# Editing an antibody Fv against a bacterial CRM domain-containing protein

The target, a bacterial CRM domain-containing protein: MTSSNADKKHLRRLGHNLKPVVTVAGNGLTENVTNEIERALTDHELIKIKLVAEDRDAKKALTNTICTGHNATLVQSIGHMLLIYRKAKTPDPRLSNLLR

The starting Fv, with heavy (HC) and light (LC) chains each numbered sequentially: VH: QVQLVESGGGVVRPGRSLRLSCAASGFTFSDHNMNWVRQAPGKGLEWVAYILFVFGHKYYRDSVKGRFTISRDDSKNTLYLQMNSLRTEDTAVYYCARVLFLIIPGHGRVRLMDVWGLGTTVTVSS VL: DIVMTQSPLSLSVTPGEPASISCRSSQSLLAPDGDNFLDWYLQKPGHSPQLLIYLGSNRFSGVPDRFSGSGSGTEYTLKISRVEAEDVGVYYCMQQYKLPLTFGQGTKLEIK

Computed backbone of the complex, before any changes:
């Protein structure tokens, strides 16, 4: 899906000024957080998530769980921020960060 | 100066094919989504197709799905519209239009069709 | 598909007088963030379209102050405070709320 260096560079540029749609904190991936991530991917395709994890290993594990669980591509992971992508079947030009 | 110039229009019989080109200059073509919009003689504007600069994802109006293919070659700064199985109702002037991306205070991310080409005429008749 | 309906379809105006063009959508173009996903274009005779107004009320760069957009939801208006000869052409509204992108049928503005 996300395969070329040019496409990844474009996604990072598009994502640079995005605000996080959700924060994953001490409660981890609750049902509410999981539902919000799913809705945000469906609506916006490219989203930023704030991860508050105890250490690097915990952040890596959460990142993998989120990407695998939502069938999303990891675009960038820097600091407390995670930028992920999933193509919508029918994107909404007013909501998609690729169309809008 | 930012410029879009279409070519490849002509007169063809129904069922035939044409390939339109849109040559871009004066801007970084690979950073812009692009549209094709058409206008039948004496009629209004009708959106045809949309192509993203990321992944090259393509979207079409229903009446052209399966017959038309939008594509881009970023190395040549060129947008294309391959039109197969042409019908008389496809008769129109075809415009390409650039999408300008802006971040505007109070609105966030905004995408506008700010520059349109000169148009190329396609006539499909028996 | 979102149907865009313009009125009037034709308008004849004395130079220096105001003009007003209406655009109605078959569903709301207002997003939760407060933006109206409605743009206005002018197509001058013999030319390709040019952007005038975006997101309901914002003038695009280089567009004279006499053009203004207003409205929300399903009802939108383009106003020209004092019509000039260069304003002749066909005005289109367009929604970018949902694919397929759709235009109004156009309003032809002429000078008396």
């Amino acid at each position: 899906m996300t395969s070329s260096n040019a496409d990844k560079k474009h996604l990072r540029r598009l994502g640079h000024n995005l605000k996080p749609v959700v924060t994953v904190a001490g409660n981890g991936l609750t049902e509410n957080v999981t539902n919000e991530i799913e809705r945000a991917l469906t609506d916006h395709e490219l989203i930023k998530i704030k991860l508050v994890a105890e250490d690097r290993d915990a952040k890596k594990a959460l990142t993998n769980t989120i990407c695998t669980g939502h069938n999303a591509t990891l675009v960038q992971s820097i600091g407390h921020m995670l930028l992920i992508y999933r193509k919508a079947k029918t994107p909404d030009p007013r909501l998609s960060n690729l169309l809008r | 100066q930012v410029q879009l110039v279409e070519s490849g229009g002509g007169v063809v019989r129904p069922g035939r094919s044409l390939r339109l080109s849109c040559a871009a200059s004066g801007f970084t073509f690979s950073d812009h989504n692009m549209n094709w919009v058409r206008q039948a003689p004496g009629k209004g504007l009708e959106w045809v197709a949309y192509i993203l600069f990321v992944f090259g994802h393509k979207y079409y109006r229903d009446s052209v799905k399966g017959r038309f293919t939008i594509s881009r070659d970023d190395s040549k700064n060129t947008l294309y519209l391959q039109m197969n199985s042409l019908r008389t109702e496809d008769t129109a002037v075809y415009y390409c239009a650039r999408v300008l991306f802006l971040i505007i205070p109070g609105h966030g991310r905004v995408r506008l069709m700010d520059v349109w080409g000169l148009g190329t005429t396609v006539t499909v008749s028996s | 598909d979102i149907v865009m309906t313009q009125s009037p379809l034709s308008l004849s105006v004395t130079p220096g007088e105001p003009a007003s063009i209406s655009c109605r959508s078959s569903q709301s173009l207002l997003a939760p963030d407060g933006d109206n996903f409605l743009d206005w274009y002018l197509q001058k005779p013999g030319h390709s379209p040019q952007l005038l107004i975006y997101l309901g009320s914002n003038r695009f760069s280089g567009v004279p102050d006499r053009f203004s957009g207003s409205g929300s939801g399903t009802e939108y208006t383009l106003k020209i405070s004092r019509v000039e000869a260069e304003d002749v052409g066909v005005y289109y509204c367009m929604q970018q709320y949902k694919l397929p992108l759709t235009f109004g049928q156009g309003t032809k503005l002429e000078i008396k």

All structures and binding effects here were computed, and none were measured.

## Step 1: HC F55Y, HC R111T

When HC F55Y and HC R111T went into the binder, predicted affinity rose, making this the current lead. The tyrosine kept phenylalanine's backbone hydrogen bond to target D7 and its packing against D7, L11 and Y85, but left T2 and L98. The arginine had hydrogen-bonded to the target backbone at N97 and R100; the shorter threonine bonded at L99 instead.

HC V54 also gained target L98, and HC F101 gained target L14 and L99, while contacts with target N17 and L18 disappeared. The added hydrophobic packing may have helped, though neither edit was tested alone.

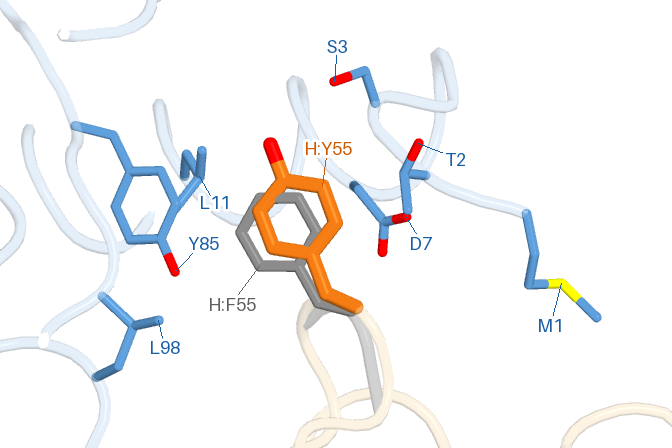
HC F55Y, with the old side chain gray, the new one orange, and target residues including D7, L11 and Y85 blue. Only one of the repeated predictions is pictured each time, with dashes for its possible hydrogen bonds; the text counts only contacts that most of the models share.

## Step 2: HC F53L, HC Y55K

According to the prediction, the HC F53L and HC Y55K variant bound far worse than the current lead. It had no reliable pose, so only the old contacts offered clues. HC F53 had rested against target H10, R13 and L14, and HC Y55 against target D7, L11 and Y85. Removing both rings probably cost packing that lysine's possible attraction to target D7 could not replace.

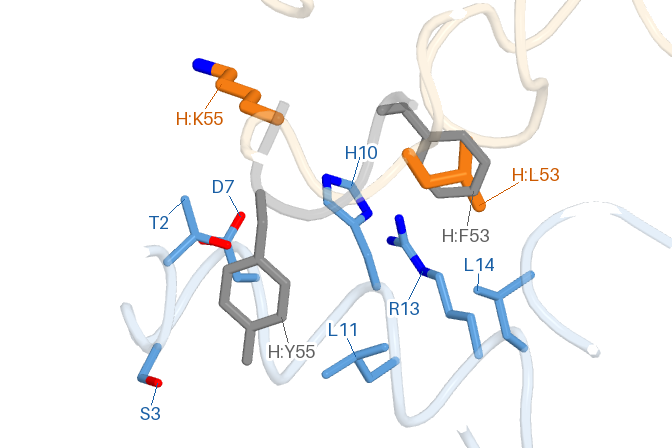
HC F53L and HC Y55K with target residues including D7, H10, L11 and L14.

## Step 3: LC D33N, LC L99E

My read on LC D33N with LC L99E: a large predicted loss in affinity. The variant could not be placed confidently. LC D33 had formed a salt bridge with target R100, which neutral asparagine could not reproduce. LC L99 had lain against target P93, a nonpolar ring with little to offer glutamate. Either mismatch could have been responsible.

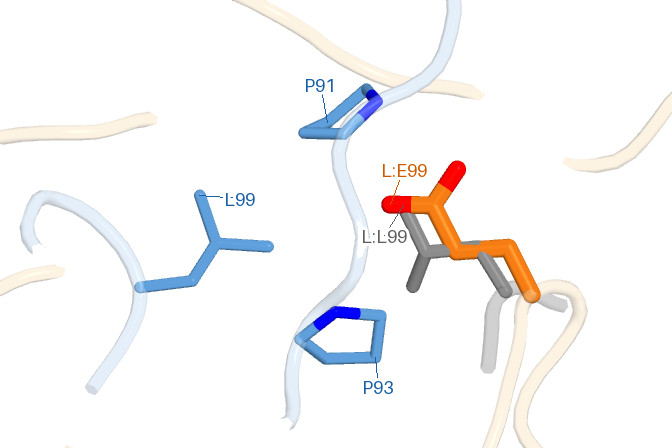
LC L99E overlaid on the earlier pose, with target P91, P93 and L99.

## Step 4: HC F53M, HC H57N, HC L112V, LC K98E

With HC F53M, HC H57N, HC L112V and LC K98E in the binder, predicted affinity rose sharply, and all four were carried forward. Methionine kept the packing against target H10 and L14 but dropped R13. Asparagine retained histidine's contact with target K87 and added a hydrogen bond to Y85, a plausible source of the gain.

HC 112 made no steady contact before or after, and LC 98 only grazed the target. Nearby, LC L99 picked up target P91, and LC Y97 now used its backbone to hydrogen-bond to target R94. No single edit could take the credit.

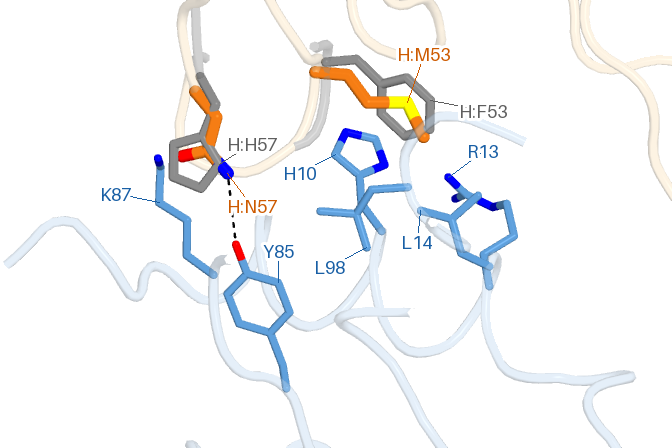
HC F53M and HC H57N with target residues including H10, L14, Y85 and K87.

## Step 5: HC Y55F, HC Y59L

The HC Y55F and HC Y59L variant was predicted to bind worse than the current lead. Phenylalanine kept tyrosine's contacts and added target M1, while leucine still met target P91. HC V54 gained target D7, but LC L99 lost target P91. Poorer coverage of that proline or the missing hydroxyl at HC 55 might have mattered, though such similar contacts explained little.

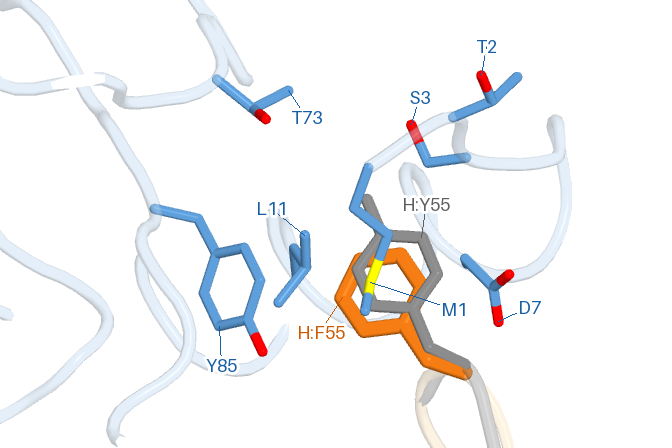
HC Y55F with target residues including M1, D7, L11 and Y85.

## Step 6: HC Y55F, HC N57H, HC T111Q, LC E98K

My read on HC Y55F, HC N57H, HC T111Q and LC E98K: a loss in modelled affinity. Histidine still touched target K87 but lacked the hydrogen bond to Y85, and LC L99 again lost target P91. Glutamine moved threonine's hydrogen bond from the backbone of target L99 to that of L98, and lay against L99 and R100. Phenylalanine added target M1, HC R109 gained target L14, and LC 98 stayed peripheral. Losing two contacts from step 4 may have outweighed the additions.

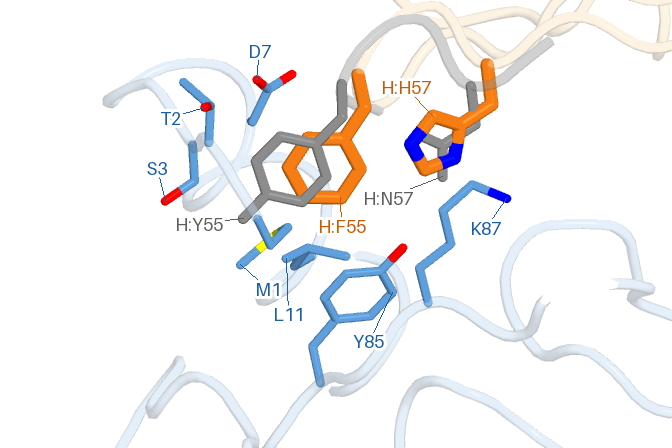
HC Y55F and HC N57H with target residues including D7, L11, Y85 and K87.

## Step 7: HC N33D, HC L52F, LC Y97W, LC L99N

When HC N33D, HC L52F, LC Y97W and LC L99N went in, predicted affinity fell steeply, leaving no dependable pose. HC N33 had hydrogen-bonded to the backbone of target L98, and HC L52 had nestled against target L98 and L99. LC Y97 had held target R94, while LC L99 covered target P91 and P93. A new charge, two bulkier side chains and a lost hydrophobic one were all plausible culprits.

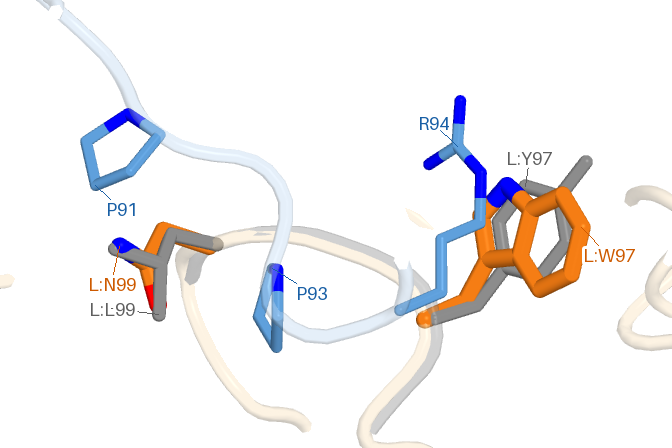
LC Y97W and LC L99N overlaid on the earlier pose, with target P91, P93 and R94.

## Step 8: HC S30G, HC Y55N, HC N57S, HC F101L

According to the prediction, the variant with HC S30G, HC Y55N, HC N57S and HC F101L bound far worse than the current lead. Its placement was uncertain. Glycine could in principle have kept serine's backbone hydrogen bond to target H10. The other edits shrank side chains that had reached target L11 and Y85 (HC 55), Y85 and K87 (HC 57), and L14, L98 and R100 (HC 101), probably leaving the interface underfilled.

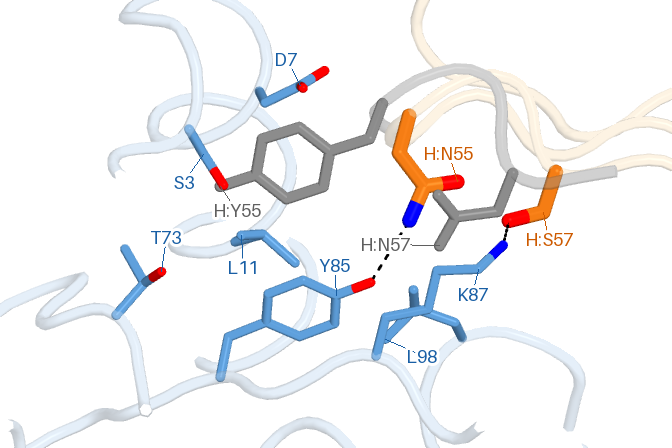
HC Y55N and HC N57S with target residues including D7, L11, Y85 and K87.

## Step 9: LC D33Q, LC L99V

My read on LC D33Q with LC L99V: a large drop in computed affinity. No trustworthy pose emerged. Glutamine removed a charge paired with target R100, and valine, although still hydrophobic, had less reach toward target P91 and P93. The same two positions had changed in step 3, so their effects remained entangled.

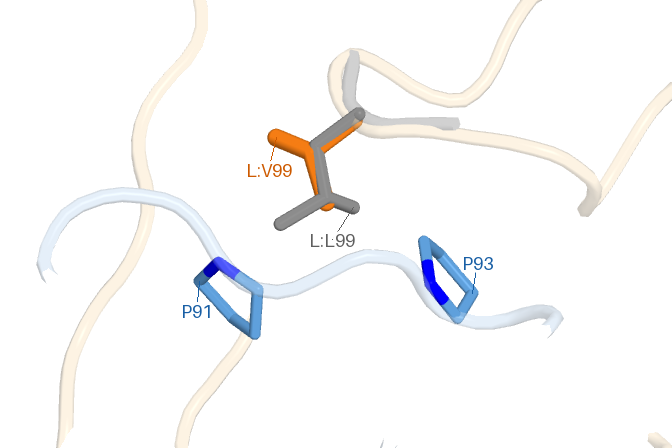
LC L99V overlaid on the earlier pose, with target P91 and P93.

## Step 10: HC Y50E, LC L101V

Putting HC Y50E and LC L101V into the binder lowered predicted affinity greatly and left the pose unresolved. HC Y50 had pressed against target L99, whereas LC L101 had only brushed target P93. Swapping a ring for a carboxylate beside a leucine seemed the likelier problem, since shielding a charge from water is costly.

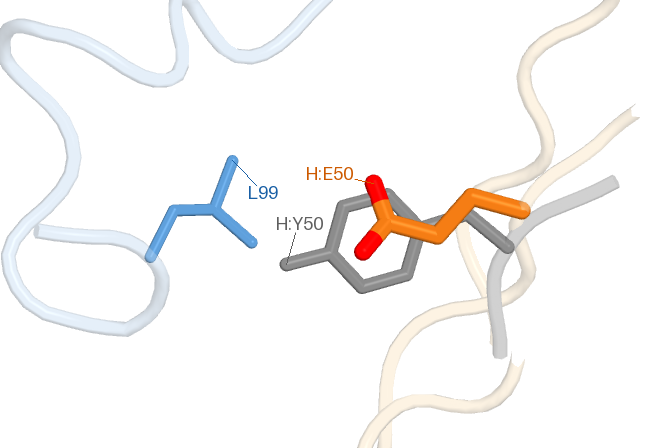
HC Y50E with target L99.

## Step 11: LC F37E, LC Y97D

The LC F37E and LC Y97D variant was predicted to bind far worse than the current lead, and it found no convincing pose. Both rings had lain against target R94, and LC F37 also against target R100. Acids might look like natural partners, but arginine also offers a flat face and a hydrocarbon stem. The rings probably supplied packing that extra charge could not replace.

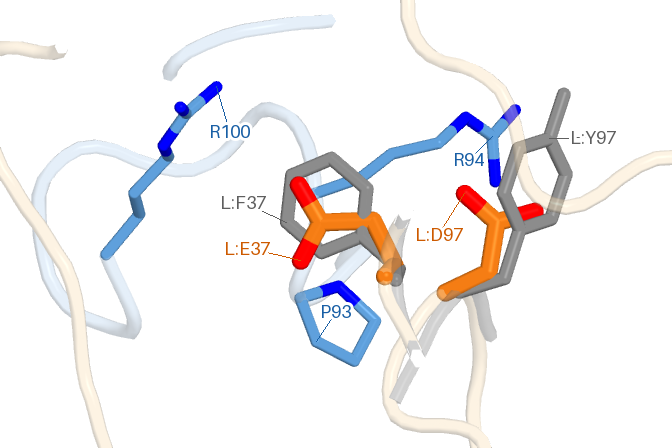
LC Y97D and LC F37E overlaid on the earlier pose, with target P93, R94 and R100.

## Step 12: HC F101Y, LC D33Y

My read on HC F101Y with LC D33Y: much weaker predicted binding. Without a reliable pose, the cause stayed uncertain. HC F101 had sat among target L14, L98 and R100, where an added hydroxyl may have fitted poorly. Tyrosine at LC 33 could not form the salt bridge to target R100, a shortcoming shared with steps 3 and 9.

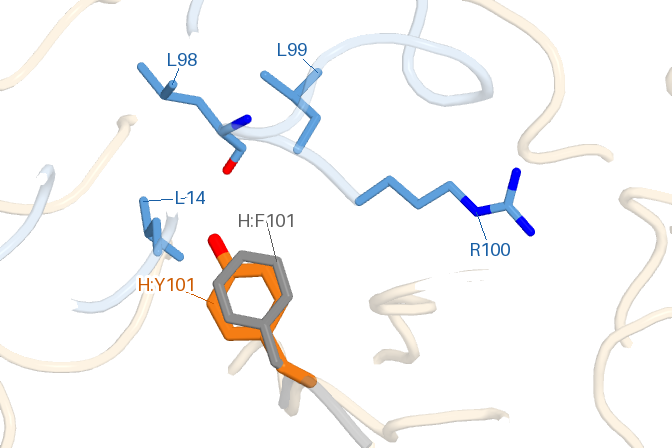
HC F101Y overlaid on the earlier pose, with target L14, L98, L99 and R100.

## Step 13: HC Y55R, HC T111E

When HC Y55R and HC T111E went in, predicted affinity plunged, and the complex could not be modelled with confidence. Arginine replaced the ring against target D7, L11 and Y85, echoing the lysine of step 2. Glutamate put a longer, charged side chain where threonine had hydrogen-bonded to the backbone of target L99. Either could have disrupted the fit.

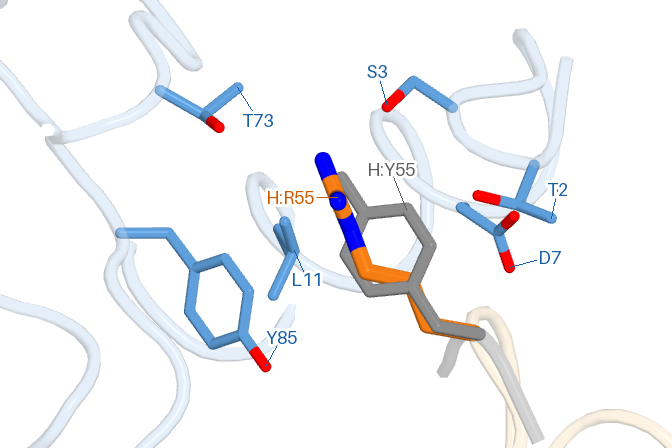
HC Y55R overlaid on the earlier pose, with target residues including D7, L11 and Y85.

## Step 14: HC G56S, LC N58I

According to the prediction, the HC G56S and LC N58I variant bound better than the current lead, and so replaced it. Neither position contacted the target steadily, before or after. HC R109 gained packing against target L14, but that had also happened in step 6, so the contacts did not really explain the result. Serine may have steadied CDR-H2, being less flexible than glycine.

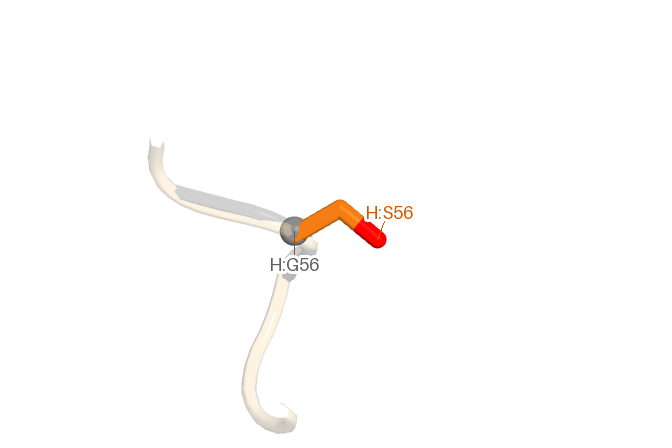
HC G56S, with no target residue near enough to be drawn.

## Step 15: HC D31H, LC Y97V

My read on HC D31H with LC Y97V: a predicted loss in affinity. Histidine packed against target R13, which aspartate had only skimmed. Valine still met target R94 but lacked tyrosine's backbone hydrogen bond to it, and LC L99 lost target P91. New contacts from LC L30, LC P32 and HC F101 to target R94, L95 and L98, respectively, apparently did not compensate.

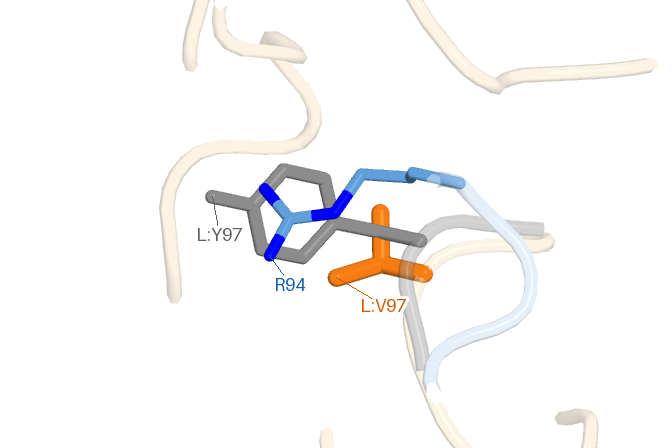
LC Y97V with target R94.

## The best design and what the predictions favored

The best design came from step 14 and was predicted to bind far better than the start, with a confidently modelled interface. It carried HC F53M, F55Y, G56S, H57N, R111T and L112V, plus LC N58I and K98E.

Its sequence: VH: QVQLVESGGGVVRPGRSLRLSCAASGFTFSDHNMNWVRQAPGKGLEWVAYILMVYSNKYYRDSVKGRFTISRDDSKNTLYLQMNSLRTEDTAVYYCARVLFLIIPGHGRVTVMDVWGLGTTVTVSS VL: DIVMTQSPLSLSVTPGEPASISCRSSQSLLAPDGDNFLDWYLQKPGHSPQLLIYLGSIRFSGVPDRFSGSGSGTEYTLKISRVEAEDVGVYYCMQQYELPLTFGQGTKLEIK

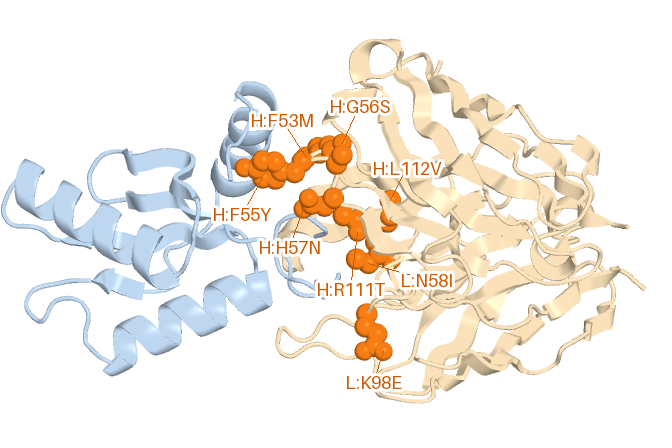
The whole final complex, with the target pale blue, the binder pale orange and side chains that differ from the start as orange spheres.

Edits always came in groups, so preferences at single positions remained inferences. Against target H10, L11, L14 and Y85, the predictions favored hydrophobic HC M53 and V54, a ring at HC 55, preferably tyrosine, and a hydrogen-bonding asparagine at HC 57. Around target L98 to R100, the best design kept packing from HC Y50, L52 and F101, while HC N33, R109 and T111 hydrogen-bonded to the target backbone.

On the light chain, the predictions favored keeping the acids LC D33 and D35 at target R100, the rings of LC F37 and Y97 at target R94, and LC L99 across target P91 and P93. They disfavored variants that neutralized LC D33, shrank several contact residues together, or traded packing side chains for charged ones, even beside an opposite charge on the target.